The target is a MYND-type domain-containing protein.

Target sequence: MGKITDAEEQLKKAVSVRMENGPAYDAAVSVENLGQVHEVKGDLEEARRVRLSHPADIMVCGNYDCPGETFDRSQLLACSGCQSAFYCGRACQVKDWRARHKTFCKKRT

Starting antibody Fv, numbered sequentially along each chain: VH: EVKLEESGGGLVQPGGSMKLSCAASGFSLNKVQVDWVRQSPEKGLEWVAEIEKKSFDYATNYAESVKGRFTISRDDSRSVVYLQMNNLKPEDTGIYYCTGVDFKYWGQGTTLTVSS VL: DIVLTQSPASLAVSLGQRATISCRASESVTVGSLIFLNWFQQKAGQPPKFLIYAGSNLQSGVPARFSGSGSGTDFSLIIHPVEEDDTAVYFCQQATPDTITFGGGTKLEIK

Structure prediction before any mutation:
Amino acid sequence: MGKITDAEEQLKKAVSVRMENGPAYDAAVSVENLGQVHEVKGDLEEARRVRLSHPADIMVCGNYDCPGETFDRSQLLACSGCQSAFYCGRACQVKDWRARHKTFCKKRT
Amino acid sequence: EVKLEESGGGLVQPGGSMKLSCAASGFSLNKVQVDWVRQSPEKGLEWVAEIEKKSFDYATNYAESVKGRFTISRDDSRSVVYLQMNNLKPEDTGIYYCTGVDFKYWGQGTTLTVSS
Amino acid sequence: DIVLTQSPASLAVSLGQRATISCRASESVTVGSLIFLNWFQQKAGQPPKFLIYAGSNLQSGVPARFSGSGSGTDFSLIIHPVEEDDTAVYFCQQATPDTITFGGGTKLEIK
Repeated sequence: MGKITDAEEQLKKAVSVRMENGPAYDAAVSVENLGQVHEVKGDLEEARRVRLSHPADIMVCGNYDCPGETFDRSQLLACSGCQSAFYCGRACQVKDWRARHKTFCKKRT
Repeated sequence: EVKLEESGGGLVQPGGSMKLSCAASGFSLNKVQVDWVRQSPEKGLEWVAEIEKKSFDYATNYAESVKGRFTISRDDSRSVVYLQMNNLKPEDTGIYYCTGVDFKYWGQGTTLTVSS
Repeated sequence: DIVLTQSPASLAVSLGQRATISCRASESVTVGSLIFLNWFQQKAGQPPKFLIYAGSNLQSGVPARFSGSGSGTDFSLIIHPVEEDDTAVYFCQQATPDTITFGGGTKLEIK
């Protein structure tokens, strides 16, 4: 619990700094990492809010192994269960499901 | 506004060739997979081919019925996808749609008629 | 290939009533809880329009009178109440990462 809270605080700082000064890709990765911290905490609505709260073209695919690109929302698919994780294609969605997301996903109501 | 527009359809004799184009406006295709889907009265909607984005090495896949005869390609600088169709058969007759972002966006279609 | 069998092939429904369209897959179209079964509407002279993704999720701008349900191999599209504008052919589609196939379509007419 304390390690997750420390990670969340550091990622919030990284998002703030990188949005102002860093490359768009680094900022987008920090936002995605923060979204994943909220998933680990079981707060899928906050994970969704964080991933969607920043300017267009500053999102990344949720699959860790996906090649490094930034996307806008119109280019990404939402997880059909929780609608809180985003992917550049079905293959990446299935990979992330199997590797990580299945543990955290809950149907959105 | 996102729009896809197919062009290049028409009448062709069996054994002939035709090249279709799919042009995007309102967004760039360079970060999305594009698919071709055709429609005929006899077979309904039938997936034809796909081409991945650059980061996935433009990987392609084809329906078995067109493999070896059709080639999908893309020019990301022009935001256009192509379908080269060779050795056309009457069974290839139909309306050809391009579609993107996991079938979210569709063009209006272009009609191919293969008839002697 | 995964075969999608729609039923009925056509139906006529009175305005305001319920229309139910079935789609059955020859194999499961799920990976865990992820569903790869979609629904499309096609009006005469138009391309297909995406209605429902992943079994039950409405695309943006689709009226709430459309709903989808099902899992595994059995899926349904429900339209209630049916309106004049719903005259169309409805297709199910599976888009698992390996293959993409469509159902044969169901024509809905309003009496």

Every structure and every verdict on binding here comes from a computed prediction of the interface, not from measurement.

The first design carries heavy-chain K53R/light-chain N57L, and predicted binding is improved. In CDR-H2, Arg53 lies against target Phe71 and Cys88 as lysine did, and adds a salt bridge to target Glu69. In CDR-L2, Leu57 trades asparagine's hydrogen bonds with target Ser80 and Gln83 for packing against Ser80. The new charge pair plausibly outweighs some packing lost elsewhere, although neither mutation is tested alone. This becomes the working design.

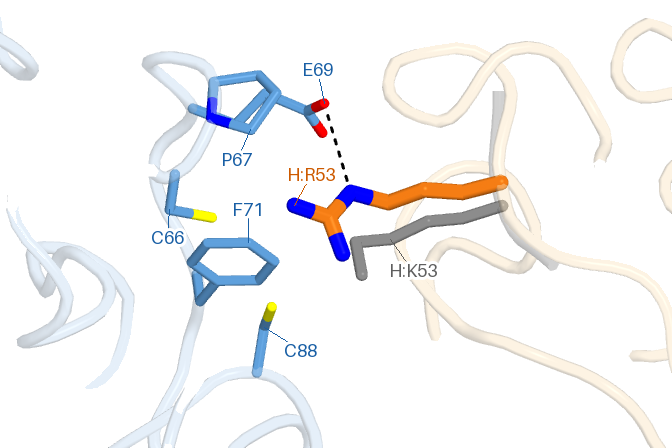
Heavy-chain K53R near target Glu69, Phe71 and Cys88, with the old side chain gray, the new one orange and target residues blue. Throughout, dashed lines are the polar contacts of just the one model drawn; a bond that most other predictions lack is treated as absent in the text.

Heavy-chain F27L/S28I, in CDR-H1, leaves predicted binding essentially unchanged. Position 27 only grazes target Gln75 with either side chain, while Ile28 loses the backbone hydrogen bond that serine made to Gln75. That bond appears dispensable, and neither mutation is kept.

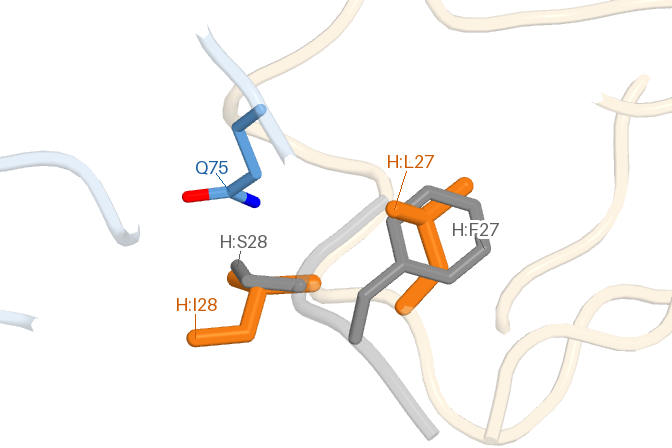
Heavy-chain F27L/S28I beside target Gln75.

Heavy-chain Y105S/light-chain S33W is predicted to be harmless but brings no gain. Tyr105, in CDR-H3, had little contact to lose. In CDR-L1, the large Trp33 reaches beyond target Trp97 to Cys105, Lys106 and Lys107, but CDR-H1 loses contacts with target Thr70, Phe71 and Gln75. These changes may cancel, and the working design stands.

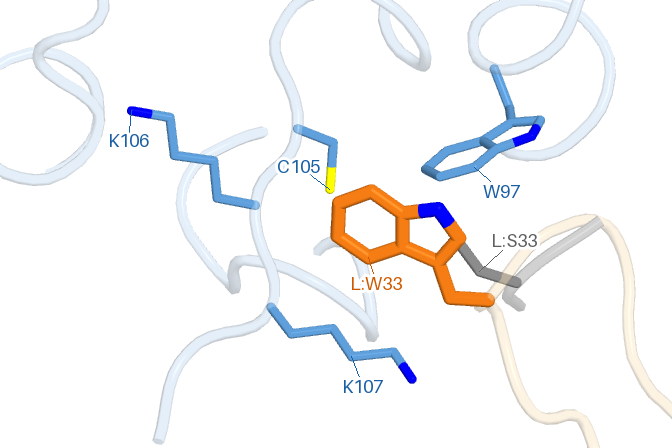
Light-chain S33W with target Trp97, Cys105, Lys106 and Lys107.

The design with heavy-chain S55W/F56I and light-chain S33P is inferior by the score and is set aside. Previously, heavy-chain Ser55 and Phe56 rested against target Pro67, Ser55 hydrogen-bonded to target Glu69, and light-chain Ser33 touched target Trp97. The model cannot place the variant reliably, so there are no new contacts to show which mutation is responsible.

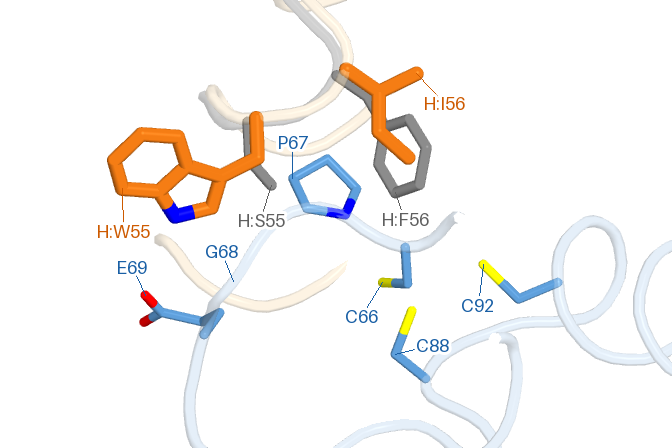
Heavy-chain S55W/F56I near target Pro67, Glu69 and Cys88.

Light-chain L57Y is predicted to be helpful. Where leucine met only target Ser80, tyrosine lies against target Gln83 and Arg108 and hydrogen-bonds to the backbones of Gly81 and Arg108. A ring tipped with a hydroxyl probably suits these loops because it offers both a packing surface and a polar partner. Light-chain Ser33, Ile35 and Tyr53 also gain hydrogen bonds, to target Trp97, Ser80 and Ala78 respectively. The mutation joins the working design.

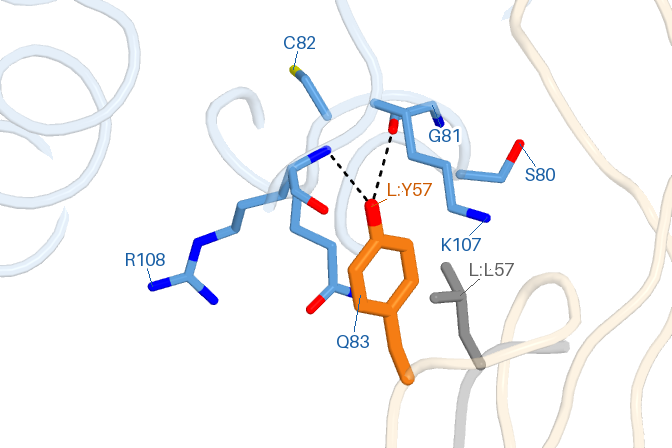
Light-chain L57Y among target Ser80, Gly81, Gln83 and Arg108.

With light-chain V31D, in CDR-L1, predicted binding is sharply reduced. Valine packed against target Trp97, whereas aspartate makes a backbone hydrogen bond to it and a salt bridge to target Arg98. Neighbouring light-chain Ser33, Leu34 and Ile35 lose contacts as well. The charge pair apparently cannot repay the loss of nonpolar packing, and valine stays.

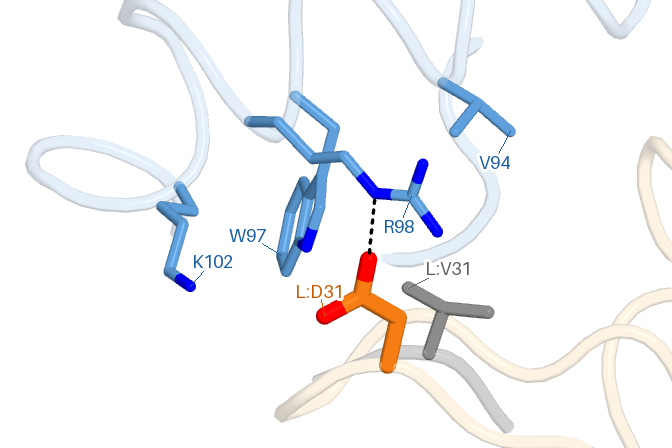
Light-chain V31D near target Val94, Trp97 and Arg98.

Light-chain L34T makes the antibody far less likely to bind, by the model. Leu34, in CDR-L1, covered Gln93, Val94 and Trp97 on a target helix, and with threonine no dependable binding arrangement emerges. A shorter, more polar side chain presumably fits this surface poorly. Leucine is retained.

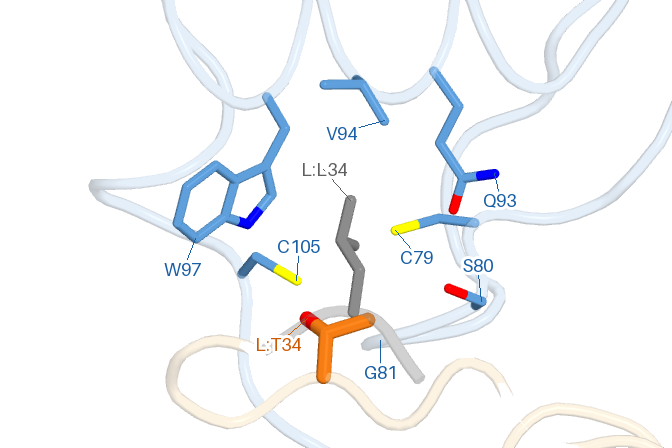
Light-chain L34T, laid onto the earlier design's pose, near target Gln93, Val94 and Trp97.

Heavy-chain Y105N with light-chain I35L/T96V is about level with the working design by the score, and is not adopted. Asn105 gives up only a marginal contact with target Ser74, and position 96, in CDR-L3, still just brushes target Arg90. Leu35 preserves the hydrogen bond to target Ser80, probably because the antibody makes it through the backbone.

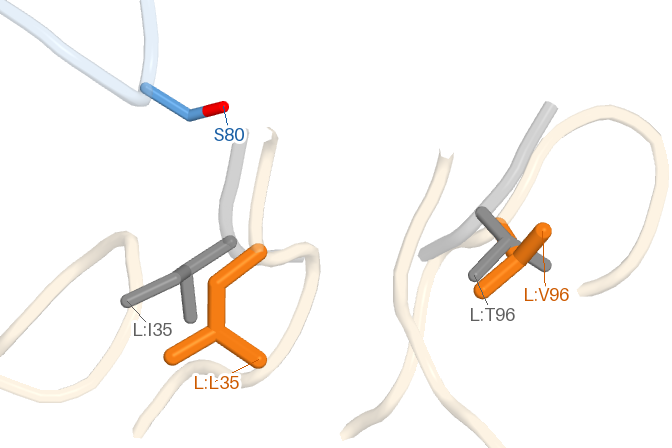
Light-chain I35L/T96V with target Ser80.

Heavy-chain R53L is predicted to be very harmful. Leucine cannot form the salt bridge to target Glu69, loses target Cys88 and scarcely reaches Phe71. This isolated change suggests that the site needs length and positive charge, which both arginine and the original lysine offer. Arg53 remains.

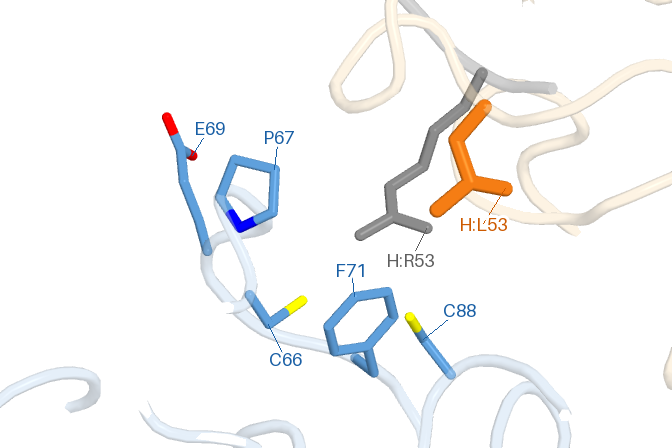
Heavy-chain R53L near target Glu69, Phe71 and Cys88.

Combining heavy-chain K31R with light-chain V31L/Y53E gives a design that is superior by the score. In CDR-H1, Arg31 keeps lysine's contacts with target Phe71 and the Thr70 backbone, while adding a salt bridge to Glu69 and packing against Gln75. Light-chain Leu31 extends valine's nonpolar contact from target Trp97 to Val94. In the light-chain framework, Glu53 largely surrenders tyrosine's contacts with target Ala78 and Ser80. The gains seem to outweigh that loss, but credit cannot be divided, and all three mutations enter the working design.

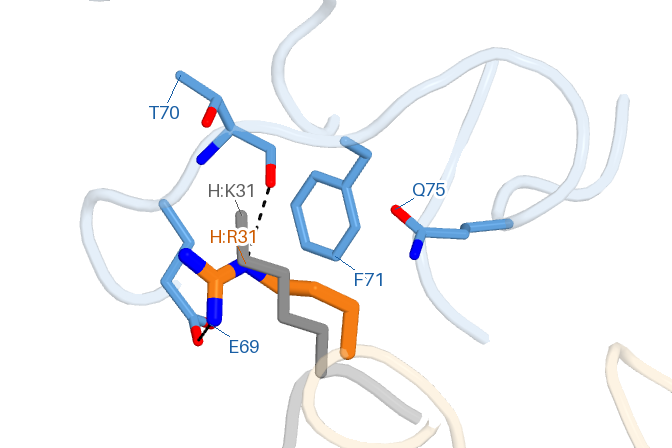
Heavy-chain K31R with target Glu69, Thr70, Phe71 and Gln75.

Light-chain S33I/Y57W reduces predicted binding. Ile33 gains contact with target Lys106 but loses serine's hydrogen bond to Trp97. Trp57 still lies against target Gln83 and Arg108, without tyrosine's bonds to the target backbone. Lost hydrogen bonding is a likely cause, though the mutations are not separated, and both are discarded.

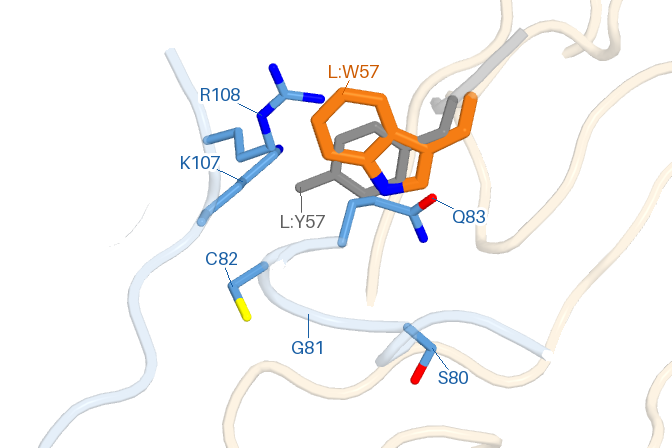
Light-chain Y57W near target Gly81, Gln83 and Arg108.

The light-chain L34Y/A54Y/T96E design is far inferior by the score and is dropped. Leu34 had packed against target Gln93 and Trp97, and Ala54, in CDR-L2, against target Ser80, while Thr96 had no consistent partner. The larger rings may crowd the interface, but the variant's placement is too uncertain to confirm this.

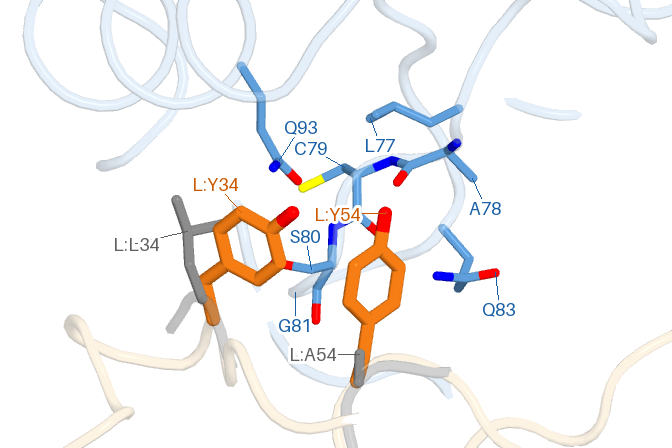
Light-chain L34Y/A54Y, laid onto the earlier design's pose, near target Ser80 and Gln93.

For light-chain S33T/L34A, predicted binding is greatly reduced. Ser33 had contacted target Trp97 and Cys105, next to Leu34 on the target helix, and the model now finds no convincing complex. Alanine may be too small to replace leucine, although a contribution from Thr33 cannot be excluded. The working design is unchanged.

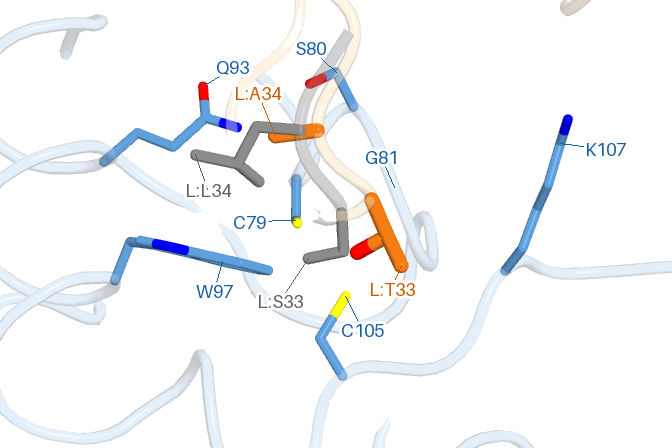
Light-chain S33T/L34A with target Gln93, Trp97 and Cys105.

Heavy-chain V101W/F103M, in CDR-H3, is predicted to be strongly harmful. Trp101 keeps valine's contact with target Gln75 and adds packing and a hydrogen bond at Ser74, while position 103 has no regular target contact in either form. However, heavy-chain Arg31 loses its salt bridge to target Glu69, and heavy-chain Ser28 its bond to Gln75. The added bulk may displace CDR-H1, and the pair is not kept.

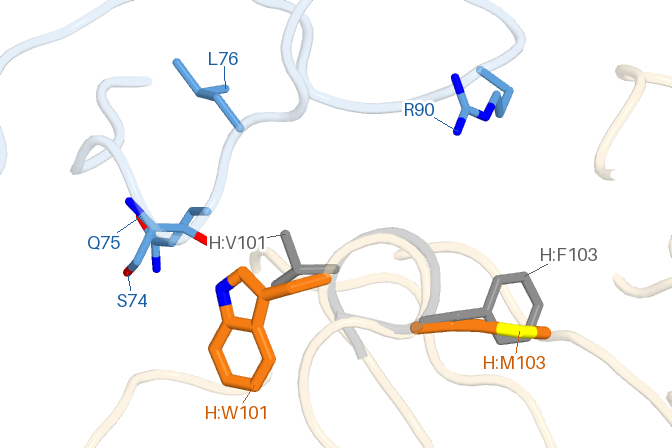
Heavy-chain V101W/F103M near target Ser74, Gln75 and Arg90.

A design bearing heavy-chain S28D/light-chain L34F is much less likely to bind, by the model, and is rejected. It has no trustworthy docked structure. The bond from heavy-chain Ser28 to target Gln75 was lost earlier without penalty, so suspicion falls on replacing light-chain Leu34 with a rigid ring beside target Gln93 and Trp97, though this is not tested alone.

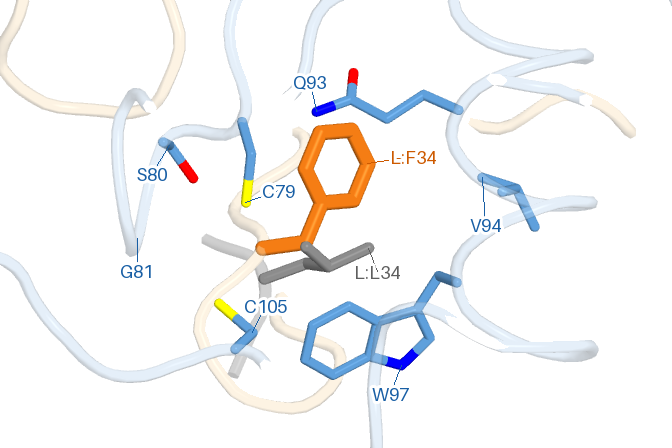
Light-chain L34F near target Gln93, Val94 and Trp97.

Light-chain L31Q is predicted to be harmful. Leucine packed against target Val94 and Trp97, whereas glutamine only skims them and Arg98. As with aspartate, a polar side chain seems ill suited to this nonpolar patch, so leucine stays.

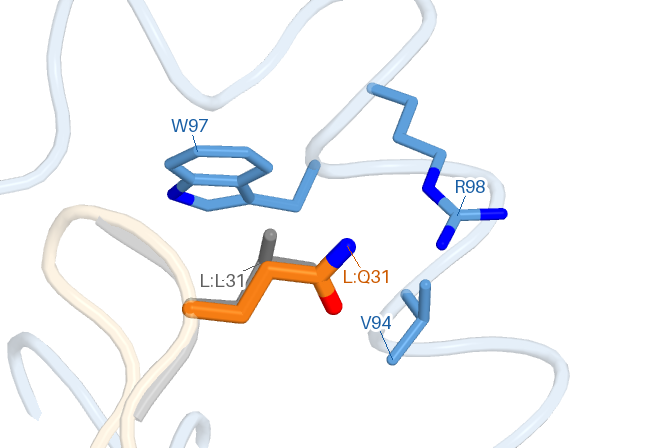
Light-chain L31Q with target Val94, Trp97 and Arg98.

The best design overall carries heavy-chain K31R/K53R and light-chain V31L/Y53E/N57Y. Its interface is modelled with confidence, and its predicted binding is greatly improved over the start.

Final sequence: VH: EVKLEESGGGLVQPGGSMKLSCAASGFSLNRVQVDWVRQSPEKGLEWVAEIERKSFDYATNYAESVKGRFTISRDDSRSVVYLQMNNLKPEDTGIYYCTGVDFKYWGQGTTLTVSS VL: DIVLTQSPASLAVSLGQRATISCRASESVTLGSLIFLNWFQQKAGQPPKFLIEAGSYLQSGVPARFSGSGSGTDFSLIIHPVEEDDTAVYFCQQATPDTITFGGGTKLEIK

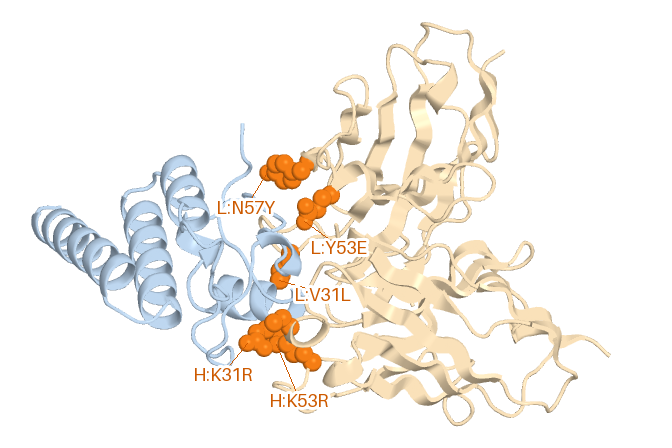
The whole final complex, with the target pale blue, the antibody pale orange and side chains that differ from the start as orange spheres.

The predictions favor a binder that matches its chemistry to three regions of this target. Around target Glu69 and Phe71, they favor long, positively charged side chains, with arginine at heavy-chain positions 31 and 53; the evidence is most direct for 53. Along the target helix bearing Gln93, Val94 and Trp97, they favor aliphatic side chains at light-chain positions 31 and 34. Leu34 appears especially hard to replace, since every design that changes it is far inferior by the score. Beside target Gly81, Gln83 and Arg108, they favor tyrosine at light-chain position 57, which both packs and hydrogen-bonds. Heavy-chain Asp102 also forms a salt bridge with target Arg90, although its importance is untested.

The predictions argue against polar residues at light-chain position 31, leucine at heavy-chain position 53 and, less certainly because the mutations come in groups, large rings at heavy-chain positions 55 and 101 or light-chain position 54. Changes at the fringe, such as heavy-chain positions 27 and 105, seem to offer little. New contacts are favored when they leave the nonpolar packing on the target helix and the salt bridges to target Glu69 intact.